# Reading an antibody interface around Phe78 of a sulfur carrier protein

Phe78 is the residue to look for first. It sits near the target's C-terminal end, beside Phe75, and side chains from both antibody chains close around it. The target is the molybdopterin synthase sulfur carrier subunit from Chloroflexota, a small protein whose Gly-Gly tail carries sulfur for molybdenum cofactor synthesis. Everything below, structures and binding effects alike, is computed; nothing has been measured.

Target sequence: MEDILEIHLRLYSILREKLPSESKGQAILKLDGGASLQDLLDKFEISRKIVISLNGTHELDMSRQLQDGDRVKIFSSFSGG

The binder is an antibody Fv, one heavy and one light variable domain, numbered sequentially along each chain as shown.

Starting design: VH: QVQLVQSGAEVKKPGSSVKVSCKASGGTEDEYQLSWVRQAPGQGLEWMGSIMPFVGLTNYAQKFQGRVTITADESTSTAYMELSSLRSEDTAVYYCARWTYSHSEHWGQGTLVTVSS VL: DIQMTQSPSSVSASVGDRVTITCRASQGIDDDLNWYQQKPGKAPKLLIYAASKLQSGVPSRFSGSGSGTDFTLTISSLQPEDFATYYCQQFGLLSTFGQGTKVEIK

Predicted complex (target, then binder):
């Protein structure tokens, strides 16, 4: 309870379907302290290649521990079909 | 339809910088990747870097890291590429190219940058 | 950065010939590969994306195949307008072009 993270999520393109349509791909997530980027991703059953921007930087490490107020943007790769 | 129009040709001295613009017009999507690609006379295509303004990501080829800066101004639908510490081997045609999720691909007309003393 | 190696560097061919150009990535890139055609003084033109998908408006004599590290562009019956230089590109957040293959008249 004292360690509740507030994460600002934005999903783009087809990934917006993982959230209610009225949210327009945006959500504020409440996660337990110590949660990783992978823990966030596990909430969304994504079957396509994605790219993650964490606070404006491309993030490759899914074990990265999230911090309160983190801004996570997730989009589909432009490569492929 | 999208059209990419680049700024005009430039002649620069060694050691200076150049900033090339690429303006998009037409029904443009905001979820896109824009790249800068150059081609020296008689040579192949060389990718320099890209920007995705909608997510705030910029990536550079290792060769150009530290000398190139790619930016975008979404209010004017214009992207920029700035290359610093110019040398004669930077003489090339510089292209911008844009990709979207609809598999729409567009290239600018190219901008000749000549570096000579 | 990924290295992309095209072969051959040039090919001499006649109208009607089948032309095959190969591209090899230094590591696996799935199907993240584009093929381009470029004529002198012009911007490149996308032919194939996602290794095998034909871009709108490109003639069906062009085809692409492969995945992982080995990729092929095929022109089934070379036409006069196909004499040009062809490039493969690993396309992603980072990108790399092959060195190009010039297709010229025999």
């Amino acid at each position: 309870m004292e360690d509740i993270l507030e994460i600002h999520l934005r999903l783009y393109s087809i990934l917006r379907e993982k959230l209610p349509s009225e949210s327009k791909g945006q959500a504020i997530l409440k996660l337990d302290g110590g949660a990783s980027l992978q823990d966030l991703l596990d909430k969304f059953e994504i079957s396509r290649k994605i790219v993650i921007s964490l606070n404006g930087t491309h993030e490759l490490d899914m074990s990265r521990q999230l911090q309160d107020g983190d801004r996570v943007k997730i989009f589909s790769s432009f490569s492929g079909g | 339809q999208v059209q990419l129009v680049q700024s005009g040709a430039e002649v620069k001295k060694p050691g200076s910088s150049v900033k090339v613009s690429c303006k998009a017009s037409g029904g443009t999507e905001d979820e896109y990747q824009l790249s800068w690609v150059r081609q020296a006379p008689g040579q192949g295509l060389e990718w320099m870097g890209s920007i995705m303004p909608f997510v705030g990501l910029t990536n550079y080829a290792q060769k150009f890291q530290g000398r190139v800066t790619i930016t975008a101004d979404e209010s004017t639908s214009t992207a920029y590429m700035e290359l610093s510490s110019l040398r004669s081997e930077d003489t090339a045609v510089y292209y911008c190219a844009r990709w979207t999720y609809s598999h729409s691909e567009h290239w600018g007309q190219g901008t000749l940058v000549t570096v000579s003393s | 950065d990924i290295q992309m190696t095209q072969s051959p560097s040039s090919v001499s061919a006649s109208v009607g010939d089948r032309v095959t150009i190969t591209c090899r990535a230094s590591q696996g890139i799935d199907d993240d590969l584009n093929w381009y055609q470029q004529k002198p003084g012009k911007a490149p033109k996308l032919l194939i994306y996602a290794a095998s998908k034909l871009q709108s408006g490109v003639p069906s004599r062009f085809s692409g195949s492969g995945s992982g590290t080995d990729f092929t562009l095929t022109i089934s019956s070379l036409q006069p307008e196909d004499f040009a230089t062809y490039y493969c590109q690993q396309f992603g957040l980072l990108s790399t072009f092959g060195q190009g293959t010039k297709v010229e008249i025999k």

In the starting model, heavy Gln33, Met52, Phe54 and Tyr101 all pack on target Phe78. Heavy Glu31 forms a salt bridge with target Arg16, and heavy Leu57 packs on target Thr57, His58 and Phe75. On the light chain, Asp30, Asp31 and Asp32 face target Lys49, Phe91 packs on Phe78 and Ser79, and Leu93 packs on Val51 and His58.

## The heavy chain over Phe75 and Phe78

What happens if a greasy contact turns polar? This design combines heavy Met52Gln in CDR-H2 with heavy His103Ile in CDR-H3. Met52 packs on target Phe75 and Phe78, while His103 only grazes Gly80 and Gly81. The pair is predicted to be severely damaging, so the starting design remains the current lead. The model settles on no reliable docking, leaving no new contacts to read. Gln52's polarity is probably a poor match for two aromatic rings, though His103Ile may share the blame.

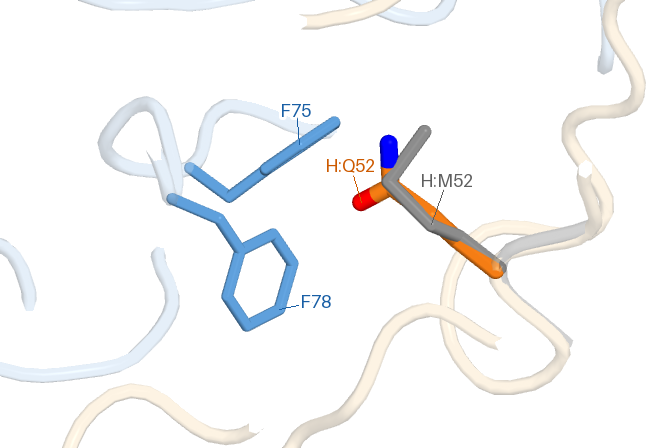
Heavy Met52Gln laid onto the earlier design's pose, with the old side chain in gray, the new one in orange and target Phe75 and Phe78 in blue. Throughout, dashed lines are the polar contacts of just the one model drawn; the discussion ignores those that don't recur across predictions.

Does the interface need the ring of heavy Tyr101? Here Tyr101Ser in CDR-H3 joins light Asp32Glu in CDR-L1. Tyr101 packs on target Ser13, Ser76 and Phe78, and its side chain hydrogen-bonds to the backbone of Ser76. Asp32 pairs with Lys49 and also hydrogen-bonds to Ser79. The modelled interface deteriorates drastically, and the lead stands. No trustworthy arrangement emerges; the likeliest reason is that serine is too small to replace the tyrosine ring, but the light-chain edit is not cleared.

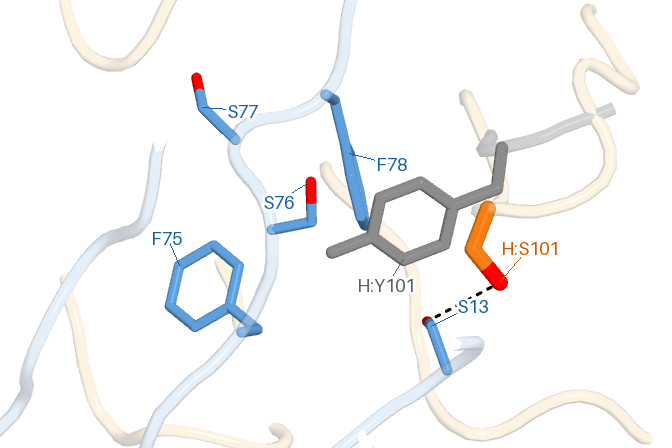
Heavy Tyr101Ser beside target Ser13, Phe75, Ser76, Ser77 and Phe78.

Could a larger hydrophobic surface in CDR-H1 suit Phe78? Heavy Tyr32Leu/Gln33Phe is tried with light Tyr49Ser. Tyr32 lightly touches target Phe78, Gln33 packs on it, and the framework residue Tyr49 has no steady target contact. This design is far less likely to bind, by the model, and is dropped. With no dependable pose, the contacts cannot say which of the edits matters.

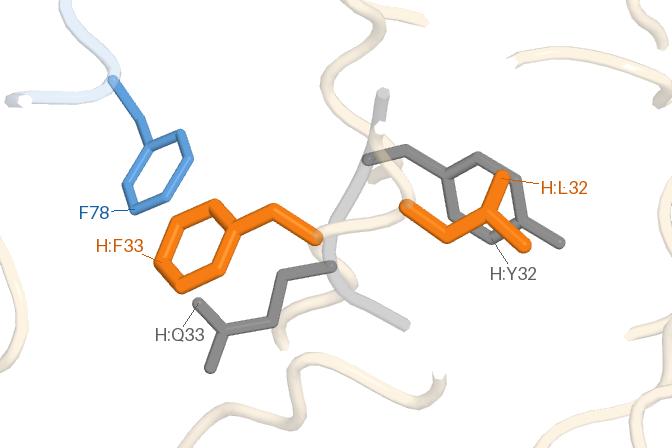
Heavy Tyr32Leu and Gln33Phe facing target Phe78.

## CDR-H2, CDR-H3 and their partners

Is there room for a long, charged side chain at heavy Gly56? Gly56Arg in CDR-H2 is paired with light Tyr49Thr. Heavy Gly56 makes only slight contact with the target's own Gly56, and light Tyr49 again has no steady contact. The combination is expected to be a much weaker binder, and the lead is unchanged. The predicted docking is lost. Arginine's bulk may crowd this close approach, but the pairing prevents a firm assignment.

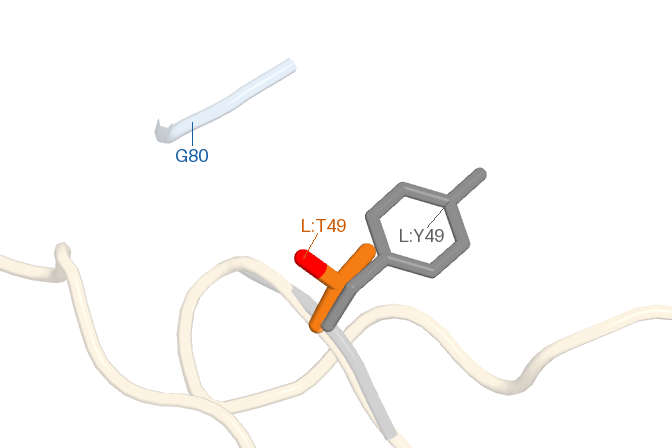
Light Tyr49Thr laid onto the earlier design's pose, near target Gly80.

If serine is too small at heavy 101, would a bulkier aliphatic do? This design carries heavy Tyr101Leu and light Phe91Ile. Tyr101 has the packing and backbone hydrogen bond described above, while Phe91, in CDR-L3, packs on target Phe78 and Ser79. The result is predicted to be highly deleterious, so neither edit is kept. Again the model finds no convincing pose. Both edits replace an aromatic ring with an aliphatic chain near Phe78, which plausibly weakens the packing.

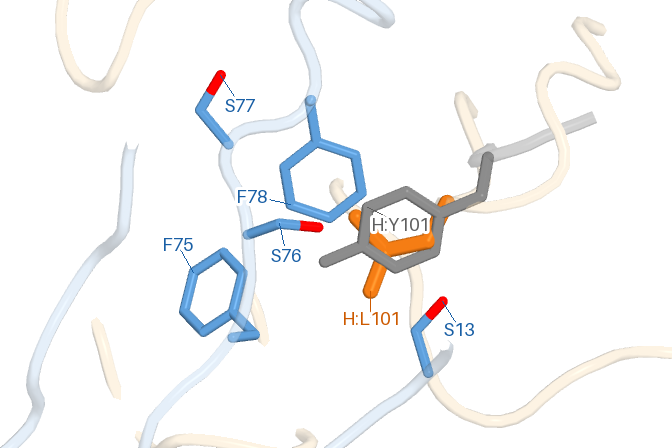
Heavy Tyr101Leu beside target Ser13, Phe75, Ser76, Ser77 and Phe78.

How much does one extra methylene matter at heavy Val55? Val55Ile is tested with light Tyr49Met. Val55, in CDR-H2, packs on target Tyr12 and Phe75; Tyr49 stays away from the target. By the model, binding becomes far less likely, and the lead holds its place. No secure docking survives. Isoleucine keeps the greasy character, so its extra size could be the trouble, but Tyr49Met could equally be responsible.

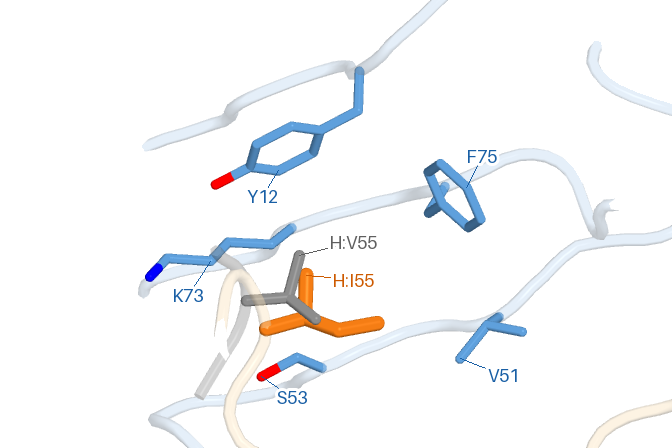
Heavy Val55Ile beside target Tyr12, Val51, Ser53, Lys73 and Phe75.

Can CDR-H2 trade its ring for a polar side chain? Heavy Phe54Asn/Gly56Leu changes a residue that packs on target Tyr12, Phe75 and Phe78, along with the glycine that grazes target Gly56. The modelled interface collapses, and the design is set aside. Asparagine offers a small polar group where three aromatic residues had met a ring, a probable mismatch, although Leu56 also adds bulk nearby.

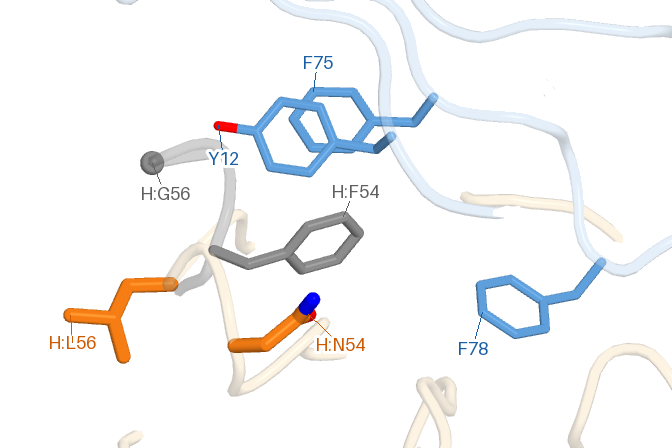
Heavy Phe54Asn and Gly56Leu near target Tyr12, Phe75 and Phe78.

What if heavy Phe54 is simply cut back to alanine? Phe54Ala comes with light Leu93His. Phe54 covers the same aromatic trio, while Leu93, in CDR-L3, packs on target Val51 and His58. This too is expected to be a far weaker binder, and the lead does not change. The pose is no longer well defined. Alanine stays nonpolar but loses most of the packing surface, a likely contributor; the histidine's share cannot be separated.

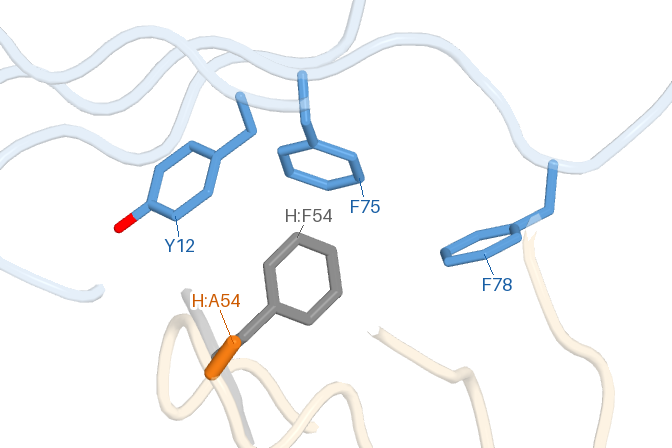
Heavy Phe54Ala laid onto the earlier design's pose, near target Tyr12, Phe75 and Phe78.

Would a negative charge work at heavy 101? Tyr101Glu is combined with light Tyr49His. The tyrosine being replaced packs on target Ser13, Ser76 and Phe78; the light-chain tyrosine has no steady target contact. The pair is predicted to be profoundly damaging, and the starting design is still the lead. No credible docking appears. Glutamate brings charge but no ring to a spot beside Phe78, which probably suits it badly.

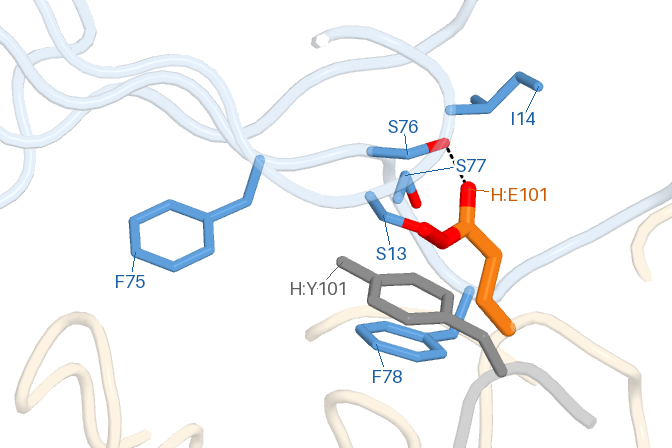
Heavy Tyr101Glu beside target Ser13, Ile14, Phe75, Ser76, Ser77 and Phe78.

## Lys49 and the acids of CDR-L1

Does Lys49 need every acid around it? Light Asp31Arg removes one salt-bridge partner and reverses its charge, while heavy Thr100Ser trims a CDR-H3 residue that lightly touches target Phe78. The pair is predicted to be beneficial, and this design becomes the current lead. Ser100 keeps the light touch on Phe78, whereas Arg31 makes no steady target contact. Asp30 and Asp32 can still balance the lysine's charge, which may explain why Asp31 is dispensable, but not why the design improves.

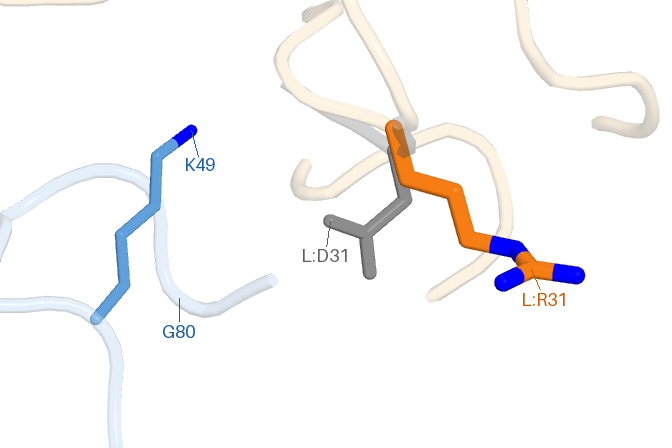
Light Asp31Arg near target Lys49 and Gly80.

What about reversing the charge at the neighboring Asp32? Light Asp32Lys is joined by heavy Tyr101Ser. Asp32 has its salt bridge to target Lys49 and its contacts with Ser79; Tyr101 still anchors to Ser76 and Phe78. The modelled interface deteriorates badly, so the lead keeps both original residues. No stable answer comes back for the docking. Lysine facing Lys49 would be expected to repel it, but the lost tyrosine ring is an equally good suspect.

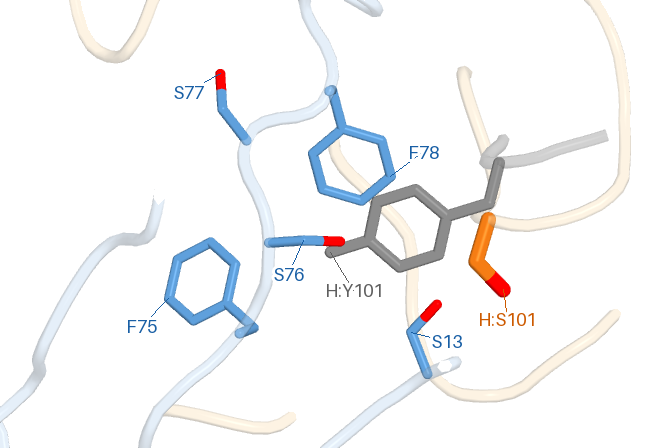
Heavy Tyr101Ser laid onto the earlier design's pose, beside target Ser13, Phe75, Ser76, Ser77 and Phe78.

## CDR-H1 meets CDR-H2

Can the two residues over the phenylalanines be reshaped together? Heavy Gln33Met/Met52Val alters Gln33, which packs on target Phe78, and Met52, which packs on Phe75 and Phe78. This design is more likely to bind, by the model, and takes over as the current lead. Met33 still packs on Phe78, while Val52 keeps Phe75 but gives up Phe78. Methionine is less polar than glutamine, a plausible gain beside an aromatic ring, though the edits are not tested apart.

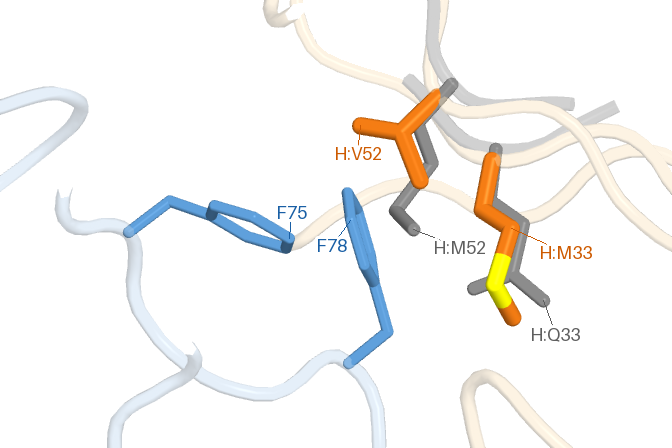
Heavy Gln33Met and Met52Val near target Phe75 and Phe78.

## CDR-L2 at the glycine tail

Is a shorter side chain enough at light Lys53? Lys53Asn in CDR-L2 accompanies heavy Glu29Asp in CDR-H1. Lys53 hydrogen-bonds to the backbone of target Gly80; Glu29 has no steady target contact. The double edit is predicted to be markedly deleterious and is not carried forward. The pose shifts, Asn53 makes no steady contact, and heavy Glu31, Val52 and Phe54 lose packing on Ser13, Phe75 and Phe78 respectively. Asparagine may be too short to keep the Gly80 bond, but that alone does not explain the wider shift.

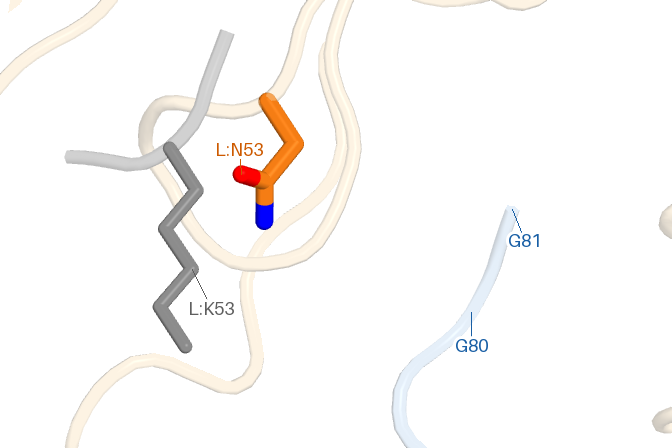
Light Lys53Asn near target Gly80 and Gly81.

## CDR-L3 and the far side of the site

How does the light chain respond when several contact residues change at once? Light Asp32Leu/Phe91Trp/Leu93Ile replaces the acid paired with target Lys49, the ring on Phe78 and Ser79, and a leucine that in the lead packs on Val51, His58 and Phe75. It is expected to be a drastically weaker binder, and the lead survives intact. The model gives no firm docking. Leucine cannot offer Lys49 a charge, the simplest likely cause, yet the triple edit isolates nothing.

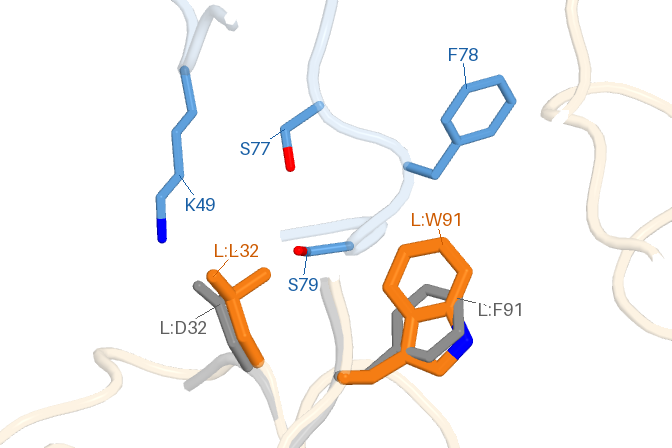
Light Asp32Leu and Phe91Trp laid onto the earlier design's pose, near target Lys49, Ser77, Phe78 and Ser79.

Does heavy Tyr101Glu fare differently with a new neighbor? Tyr101Glu/Ser102Pro again replaces the tyrosine that holds Ser76 and Phe78, while Ser102 has no steady target contact. The modelled interface worsens greatly, and the lead is retained. This time the contacts can be read: Glu101 only brushes Ser76, Ser77 and Phe78, and Pro102 remains uninvolved. Heavy His103 gains packing on Gly80, but this evidently does not compensate. The missing aromatic ring is the likely weakness.

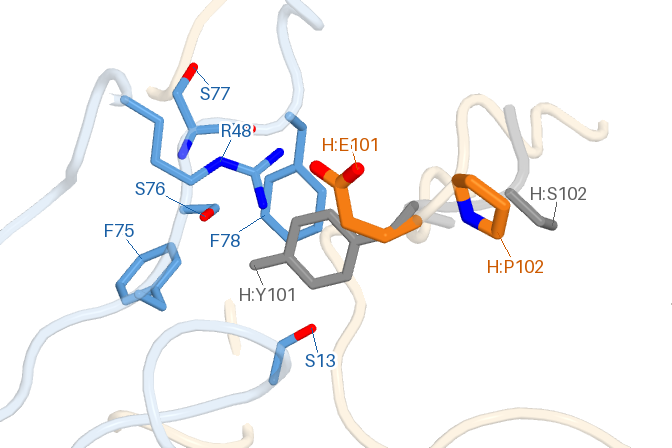
Heavy Tyr101Glu and Ser102Pro near target Ser13, Arg48, Phe75, Ser76, Ser77 and Phe78.

Can smaller adjustments on both chains work together? Heavy Trp99His is combined with light Arg31Asn/Leu93Ile. Trp99 barely meets target Phe78, Arg31 has no steady contact, and Leu93 packs on Val51, His58 and Phe75. The combination is predicted to be advantageous and becomes the lead. His99 keeps the faint touch, Asn31 hydrogen-bonds to Lys49, and Ile93 retains His58 and Phe75 but not Val51. Light Ala50 regains packing on Gly80, while heavy Phe54 loses Phe75 and light Asp30 loses its salt bridge. Asn31's polar contact may help, but the gain belongs to the set.

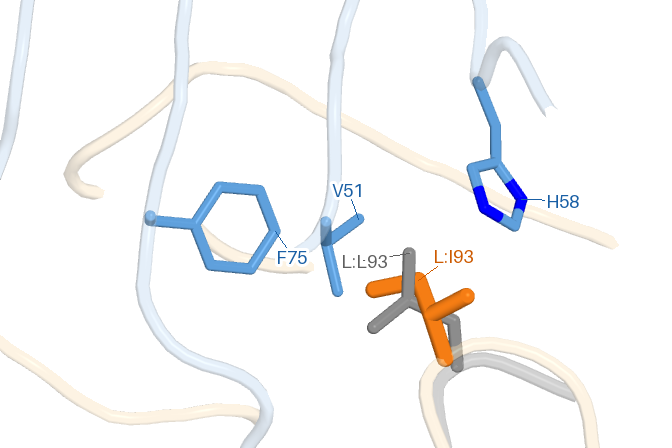
Light Leu93Ile near target Val51, His58 and Phe75.

This last lead is the overall best, and is predicted to bind far more strongly than the starting design.

Final design: VH: QVQLVQSGAEVKKPGSSVKVSCKASGGTEDEYMLSWVRQAPGQGLEWMGSIVPFVGLTNYAQKFQGRVTITADESTSTAYMELSSLRSEDTAVYYCARHSYSHSEHWGQGTLVTVSS VL: DIQMTQSPSSVSASVGDRVTITCRASQGIDNDLNWYQQKPGKAPKLLIYAASKLQSGVPSRFSGSGSGTDFTLTISSLQPEDFATYYCQQFGILSTFGQGTKVEIK

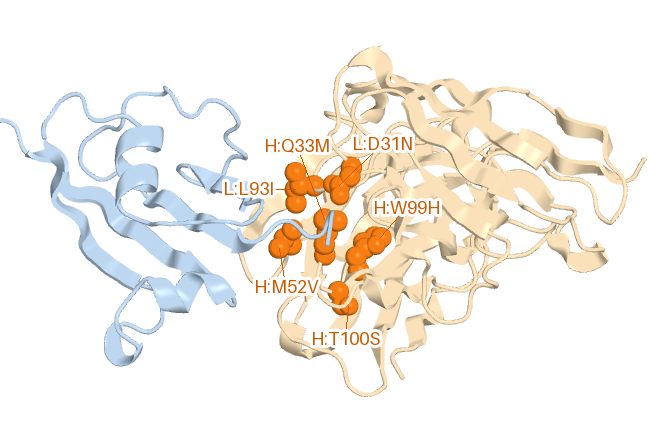
The whole final complex, with the target in pale blue, the binder in pale orange and the side chains that differ from the start as orange spheres.

## What this target wants from a binder

The predictions favor an aromatic heavy chain over Phe78. Tyr101 is the clearest case: serine, leucine and glutamate all fare far worse, though always with a partner edit. Phe54 likewise appears to need its ring, since asparagine and alanine both fail in combination. At heavy 52, nonpolar valine appears in a better design and polar glutamine in a much worse one. Met33 is favored alongside Val52, but Phe33 fails in a triple edit, so greasiness alone is no guarantee.

For Lys49, keep Asp32: glutamate, lysine and leucine all appear in failed combinations. Position 31 is more forgiving, with both arginine and asparagine found in improved designs. In CDR-L3, Phe91 is best left aromatic and unchanged, while isoleucine at 93 is acceptable in the right company. Lys53 looks worth keeping for Gly80.

Avoid adding bulk at heavy Gly56 or Val55, and leave light Tyr49 alone: every design that changes it fails, although it never touches the target and its own effect is never isolated. Glu31, with its salt bridge to Arg16, and Leu57, on His58 and Phe75, persist in the final model but are never varied, so their importance is inferred only from their contacts.